Mutations in a minibinder modelled against a Solirubrobacter KTSC domain-containing protein

A histidine at the end of a short helix, next to an exposed β-strand, marked the binding site on the target, a KTSC domain-containing protein from Solirubrobacter. All structures and outcomes here are computed predictions, untested by experiment.

Target sequence: MTTSTHELAHRANDGISVTMSWDAVTDRVTVAVTDSKTDDAFEVVVAPGERAMDVFHHPYAYRAVREDRSGARLVQTT

Starting binder, 82 residues: PNLDYKPDSENRYRVIKDFRSKLDGKYYRVDVTITYVPELKRYYAEVLIIGKDGDDYMSLWALTFDYAKEAVNYYLEMHGLN

The predicted pose of the binder on its target:
């Protein structure tokens, strides 16, 4: 059994599911959100200098920051 | 919060505590388990916040028991359970 992606954290409430995962090949941490009430879904890649648990607990805020800074990009890489 | 974890079984600690949320004034039962998984050399924390109008759930993997507790405390503080 081999996989490059490992779940670090998960939370769920009121139809919203948030999953934080680590990709061992790329060394990226991603926070994925689904909202079963609105069918919305998105991902935020944790950027250098950001605290992963802050993104995990505030994914909508980090989504908004990404969208404000780049209309075409959802993730800022370094 | 300062949760008083007790042994529940080999490699597993648990606490159940009731809170009145400082955010909405409602009562919640919090059920936390932290389990050491020897095969992975990791701790697995599970938090269930039980309320009259629904439940909140969180799980996470941590390298240390202290980090697992810290992460649980942060999650509970976001719900006013401290």
């Amino acid at each position: 059994m081999t996989t490059s992606t490992h779940e670090l954290a998960h939370r769920a409430n009121d139809g919203i599911s948030v999953t934080m995962s680590w990709d061992a090949v790329t060394d990226r941490v991603t926070v994925a959100v689904t909202d079963s009430k609105t069918d919305d879904a998105f991902e935020v890649v944790v950027a250098p200098g950001e605290r992963a648990m802050d993104v995990f607990h505030h994914p909508y805020a980090y989504r908004a920051v990404r969208e404000d800074r780049s209309g075409a990009r959802l993730v800022q890489t370094t | 919060p300062n949760l008083d974890y007790k042994p529940d079984s080999e490699n597993r600690y648990r606490v159940i505590k009731d809170f009145r949320s400082k955010l909405d004034g409602k009562y919640y039962r919090v059920d936390v388990t932290i389990t050491y998984v020897p095969e992975l050399k990791r701790y697995y924390a599970e938090v269930l916040i039980i309320g009259k109008d629904g439940d909140d759930y969180m799980s996470l993997w941590a390298l240390t028991f202290d980090y697992a507790k810290e992460a649980v405390n942060y999650y509970l503080e976001m719900h006013g359970l401290n």

In the starting model, the binder's fifth strand paired with the target's strand through backbone hydrogen bonds, while binder Y74, Y75 and M78, on a helix, lay against target H57. Each trial mutated the best design so far and was compared with it.

Trial 1. D55Q/D56L/M58I/S59I altered the binder's pairing strand. D55 had grazed target A12 and N13, D56 had rested on N13, M58 had contacted R11 and F56, and S59 had shared a backbone hydrogen bond with H10. The predicted effect on binding was strongly negative. The variant could not be placed reliably on the target, and the loss could not be assigned to any one mutation.

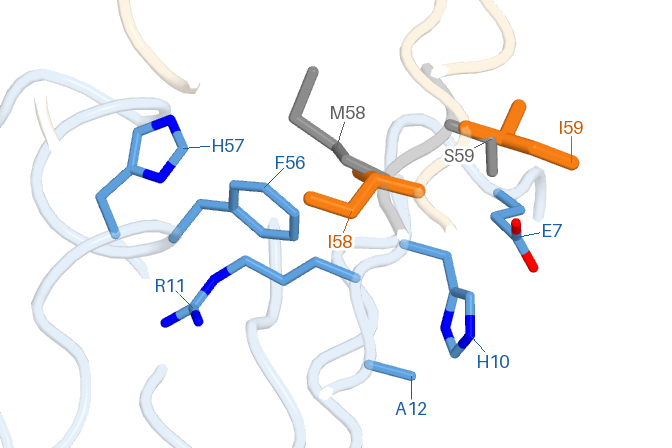
S59I and M58I, laid onto the earlier pose near target H10, R11 and F56, with old side chains gray, new ones orange and target residues blue. Dashes in these pictures mark polar contacts in a single prediction; the description keeps to bonds found in a majority of the models.

Trial 2. Y57E/L60I/Y74I/M78E replaced Y57, which lay on target H10 and hydrogen-bonded to the A12 backbone, L60, which covered target A9, and two neighbors of target H57. One would expect this variant to bind far more weakly. No dependable binding mode emerged, possibly because two charges had entered positions used for packing.

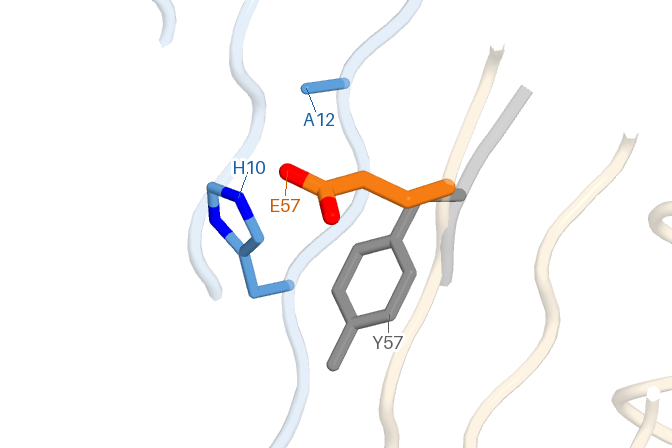
Y57E near target H10 and A12.

Trial 3. In E39D/G51S/L60F/Y67F, the first two residues had made no lasting target contact, L60 had covered target A9, and Y67 had brushed target M53. Modelled with the target, the variant seemed a much weaker binder. Its position was uncertain; a bulky ring at 60 may have crowded the interface, but that mutation was not tested alone.

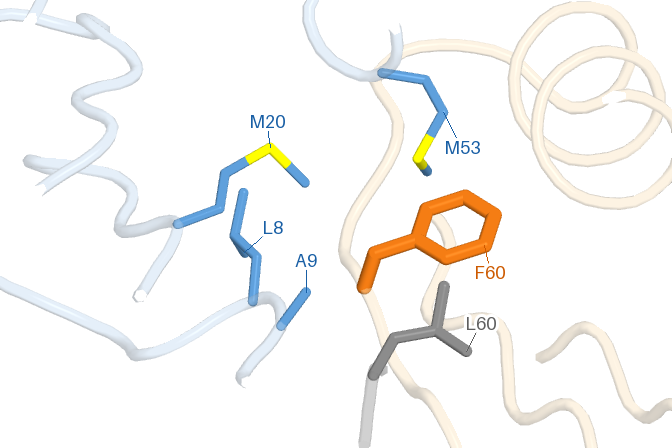
L60F near target L8, A9, M20 and M53.

Trial 4. Y57M exchanged the binder tyrosine resting on target H10 for methionine. The predicted effect on binding was positive, and Y57M was carried forward. M57 kept the backbone bond to target A12 and packed against H10, R11 and A12. A flexible nonpolar chain probably followed the strand's surface better than a rigid ring.

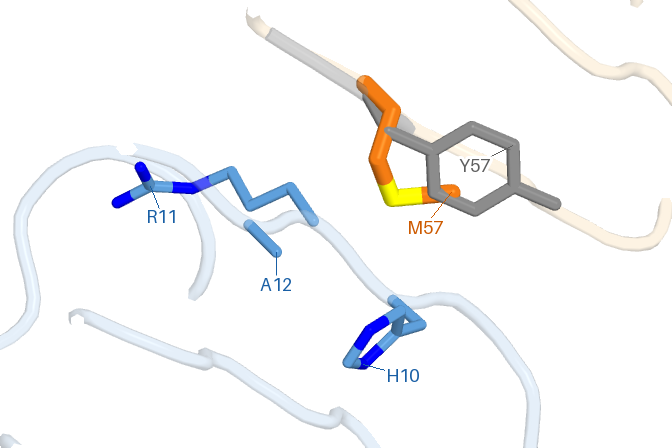
Y57M near target H10, R11 and A12.

Trial 5. M78F put an aromatic ring where the binder's helix met target H57. Much weaker binding would be expected than for the best design so far. F78 contacted target H58 instead, and binder Y75 reached target R11. The ring may have been too bulky for the place methionine had filled.

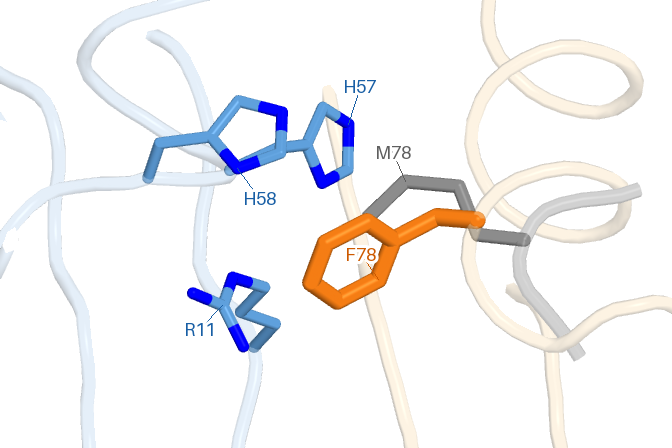
M78F near target R11, H57 and H58.

Trial 6. D55S shortened and neutralized a binder residue that had only grazed target A12 and N13. In the modelled complex, the variant appeared to bind far less well. S55 still brushed N13, and so small a change in contacts did not explain the result.

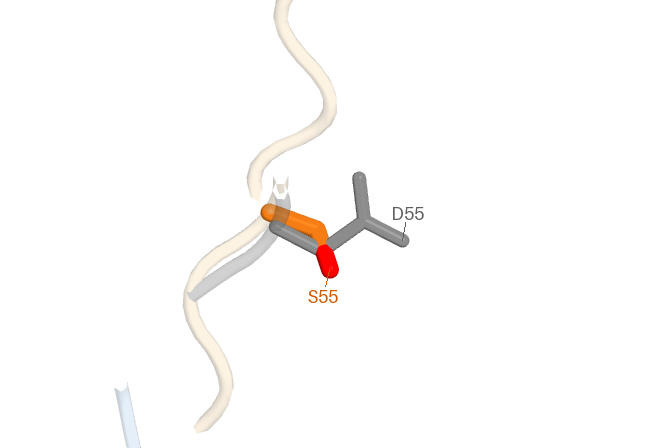
D55S, with no target residue close enough to be drawn.

Trial 7. D55N kept the shape of the same peripheral aspartate but removed its charge. The computed effect on binding was strongly negative. N55 grazed target A12 and N13 just as before. Together with D55S, this suggested that the carboxylate mattered, perhaps through longer-range electrostatics or by steadying the start of the binder's strand.

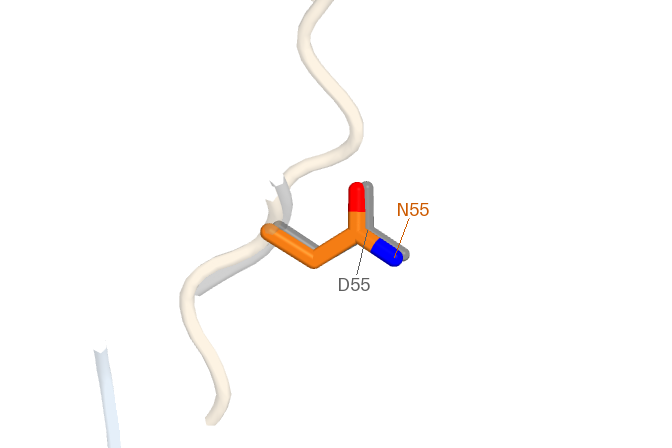
D55N, with no target residue near enough to be shown.

Trial 8. M57P replaced the methionine that lay along target H10 to A12 and bonded to the A12 backbone. One would expect this variant to bind much more weakly. The model found no reliable placement for it. Proline lacks an amide hydrogen and restricts the backbone, so it probably disrupted strand pairing.

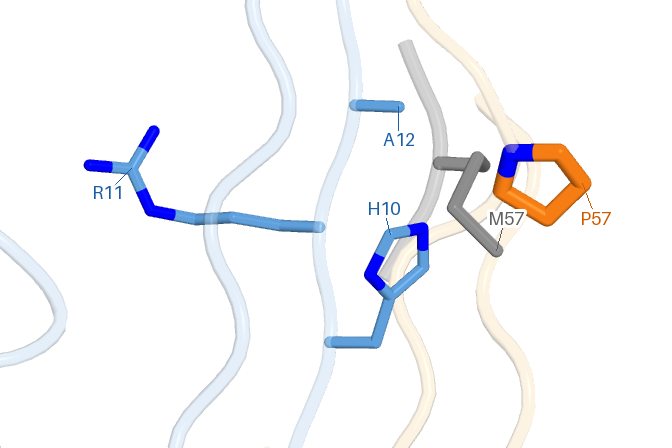
M57P, laid onto the earlier pose near target H10, R11 and A12.

Trial 9. W61I changed the binder residue that met target L8 through both side-chain packing and a backbone hydrogen bond. As modelled, the variant seemed a weaker binder. I61 kept the bond but lost the packing, suggesting that the smaller side chain covered this end of the strand less well.

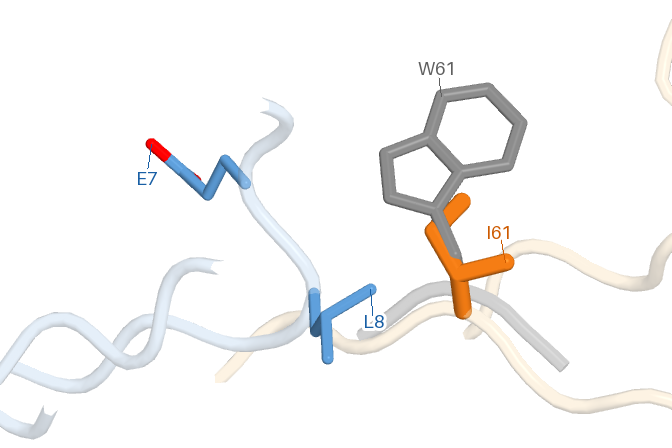
W61I near target E7 and L8.

Trial 10. D55Y/M57Q/L60I/M78R changed the aspartate beside target N13, the residues lying on target H10 and A9, and the methionine on target H57. The predicted effect on binding was strongly negative. Y55 lost steady contact, and Q57 traded its packing for a hydrogen bond to target H10. I60 added contact with target M53, R78 bonded to the target H57 backbone, and Y75 reached target R11. Losing D55 may have been enough, given trials 6 and 7, but the contributions were not separated.

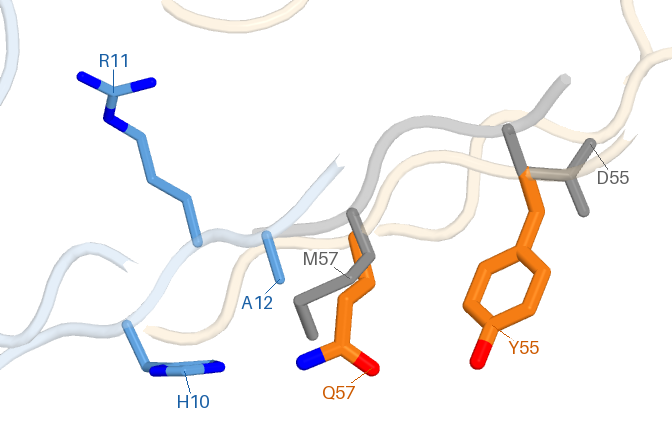
M57Q and D55Y, with target H10, R11 and A12.

Trial 11. S59T added a methyl group to the binder serine paired with the backbone of target H10. About equally tight binding would be expected, and the mutation was not kept. The backbone bond persisted, while binder L60, Y74 and Y75 gained contacts with target M53, H58 and R11, respectively. Threonine, small and well suited to strands, apparently fitted.

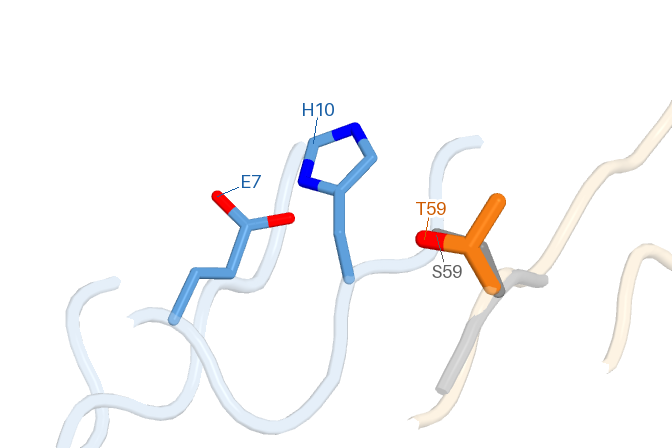
S59T near target E7 and H10.

Trial 12. S59M placed a long nonpolar chain at the same position opposite target H10. Modelled in complex, the variant seemed a far weaker binder. M59 kept the backbone bond and added packing on H10, so lost contacts were not the explanation. The position may favor a small residue.

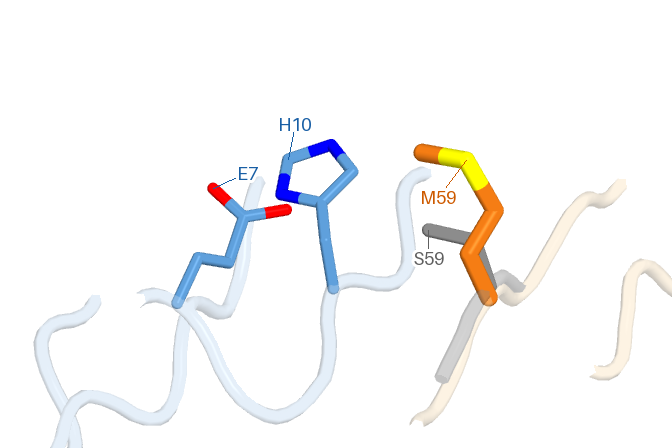
S59M near target E7 and H10.

Trial 13. S59Y replaced that backbone-paired serine with a large ring bearing a hydroxyl. The computed effect on binding was strongly negative. Y59 nevertheless hydrogen-bonded to target E7 and packed on E7 and H10, and binder Y74 and Y75 gained contacts. Across serine, threonine, methionine and tyrosine, size seemed a better guide than the presence of a hydroxyl.

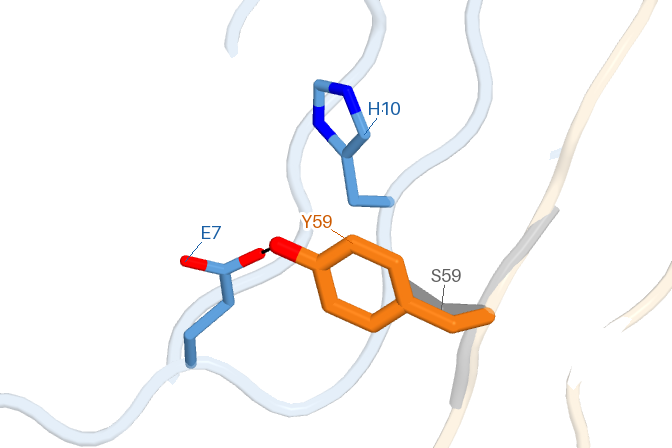
Tyrosine from S59Y beside target E7 and H10.

Trial 14. M78Q substituted a polar chain of similar length for the methionine on target H57. One would expect weaker binding from this variant. Q78 stayed on target H57 and hydrogen-bonded to H58; binder Y74 and Y75 gained contacts with target D54 and R11, while W61 no longer packed on target L8. The new hydrogen bonds may not have repaid the cost of taking an amide out of water.

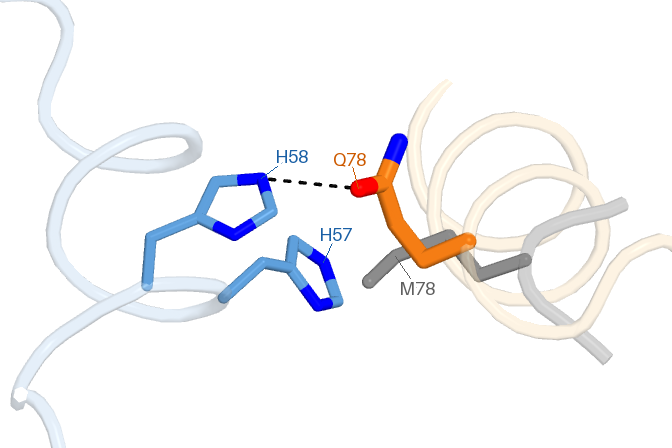
M78Q near target H57 and H58.

Trial 15. P7K changed a residue in the binder's first strand that had no lasting contact with the target. The modelled variant seemed no different as a binder and was not retained. K7 also stayed clear of the target, which probably explained the tolerance.

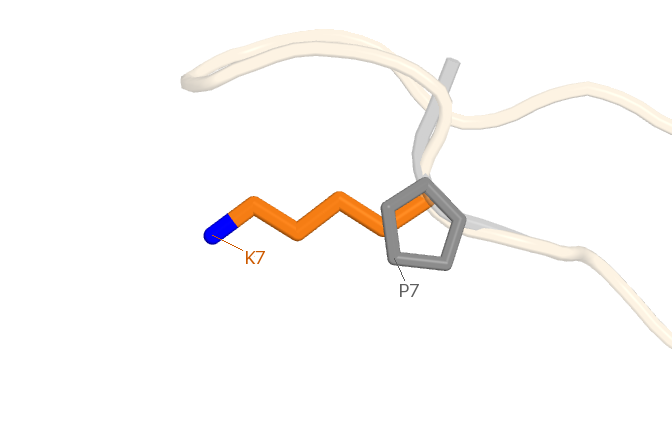
P7K, with no target residue within drawing range.

Trial 16. A71Q lengthened a residue on the binder's helix that had made no steady target contact. The predicted effect on binding was positive, and A71Q joined Y57M in the best design so far. Q71 packed against target M53, apparently spanning a gap that alanine could not.

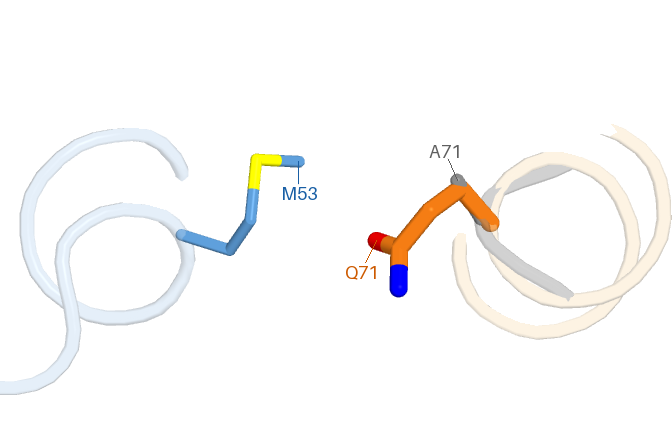
A71Q near target M53.

Trial 17. H79L made another binder helix residue without steady target contact nonpolar. The variant would be expected to bind more weakly. L79 made no lasting contact either, although binder Y74 and M78 both gained contacts with target H58. These changes did not explain the decline.

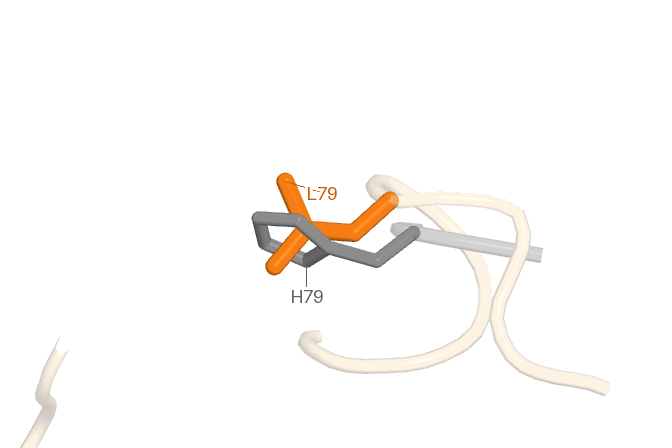
H79L, with no target residue close enough to appear.

Trial 18. K22S/K52E/V72I/M78L changed two loop lysines and a helix valine, none in steady contact with the target, along with the methionine on target H57. Modelled with the target, the variant seemed a stronger binder, and all four mutations were kept. L78 maintained the packing on target H57, Y75 regained it, and Y74 hydrogen-bonded to target D54, while W61 lost its packing on target L8. Leucine may have suited the helix and the histidine's flat face, but the gain could not be credited to one mutation.

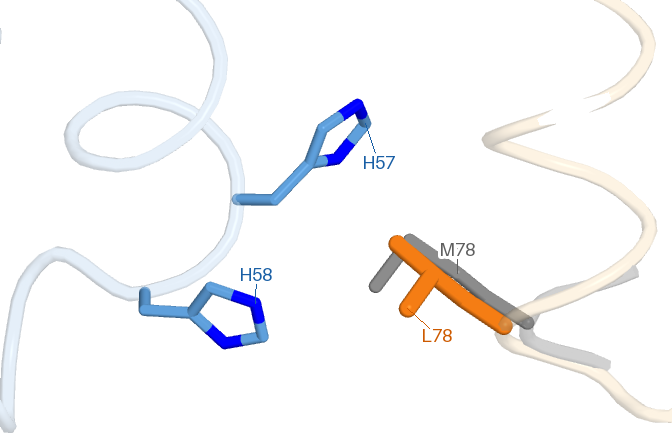
M78L near target H57 and H58.

The best design overall carried K22S/K52E/Y57M/A71Q/V72I/M78L. Its interface was modelled with confidence, and it was predicted to bind far better than the starting design.

Final binder: PNLDYKPDSENRYRVIKDFRSSLDGKYYRVDVTITYVPELKRYYAEVLIIGEDGDDMMSLWALTFDYAKEQINYYLELHGLN

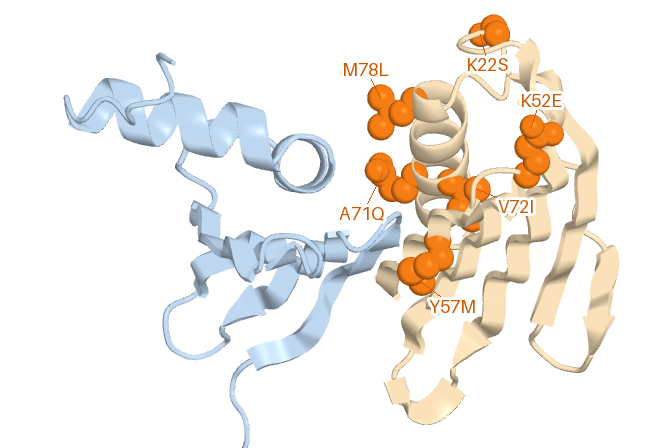
The whole final complex, with the target pale blue, the binder pale orange and side chains that differ from the start as orange spheres.

For this target, the predictions favored a binder strand whose positions 57, 59 and 61 paired with the backbones of target A12, H10 and L8. They preferred flexible methionine at 57, small serine or threonine at 59, and aspartate at 55. Tryptophan was preferred to isoleucine at 61, although its packing was absent from the final model. Binder D56, M58 and L60 covered target N13, R11/F56 and A9, but were never varied singly.

On the binder's helix, the predictions favored a side chain long enough to reach target M53 from position 71, and methionine or leucine at 78, which joined Y74 and Y75 around target H57. They disfavored proline at 57, bulk at 59, loss of the charge at 55, phenylalanine or glutamine at 78, and leucine at 79. Additional contacts alone were a poor guide to predicted binding.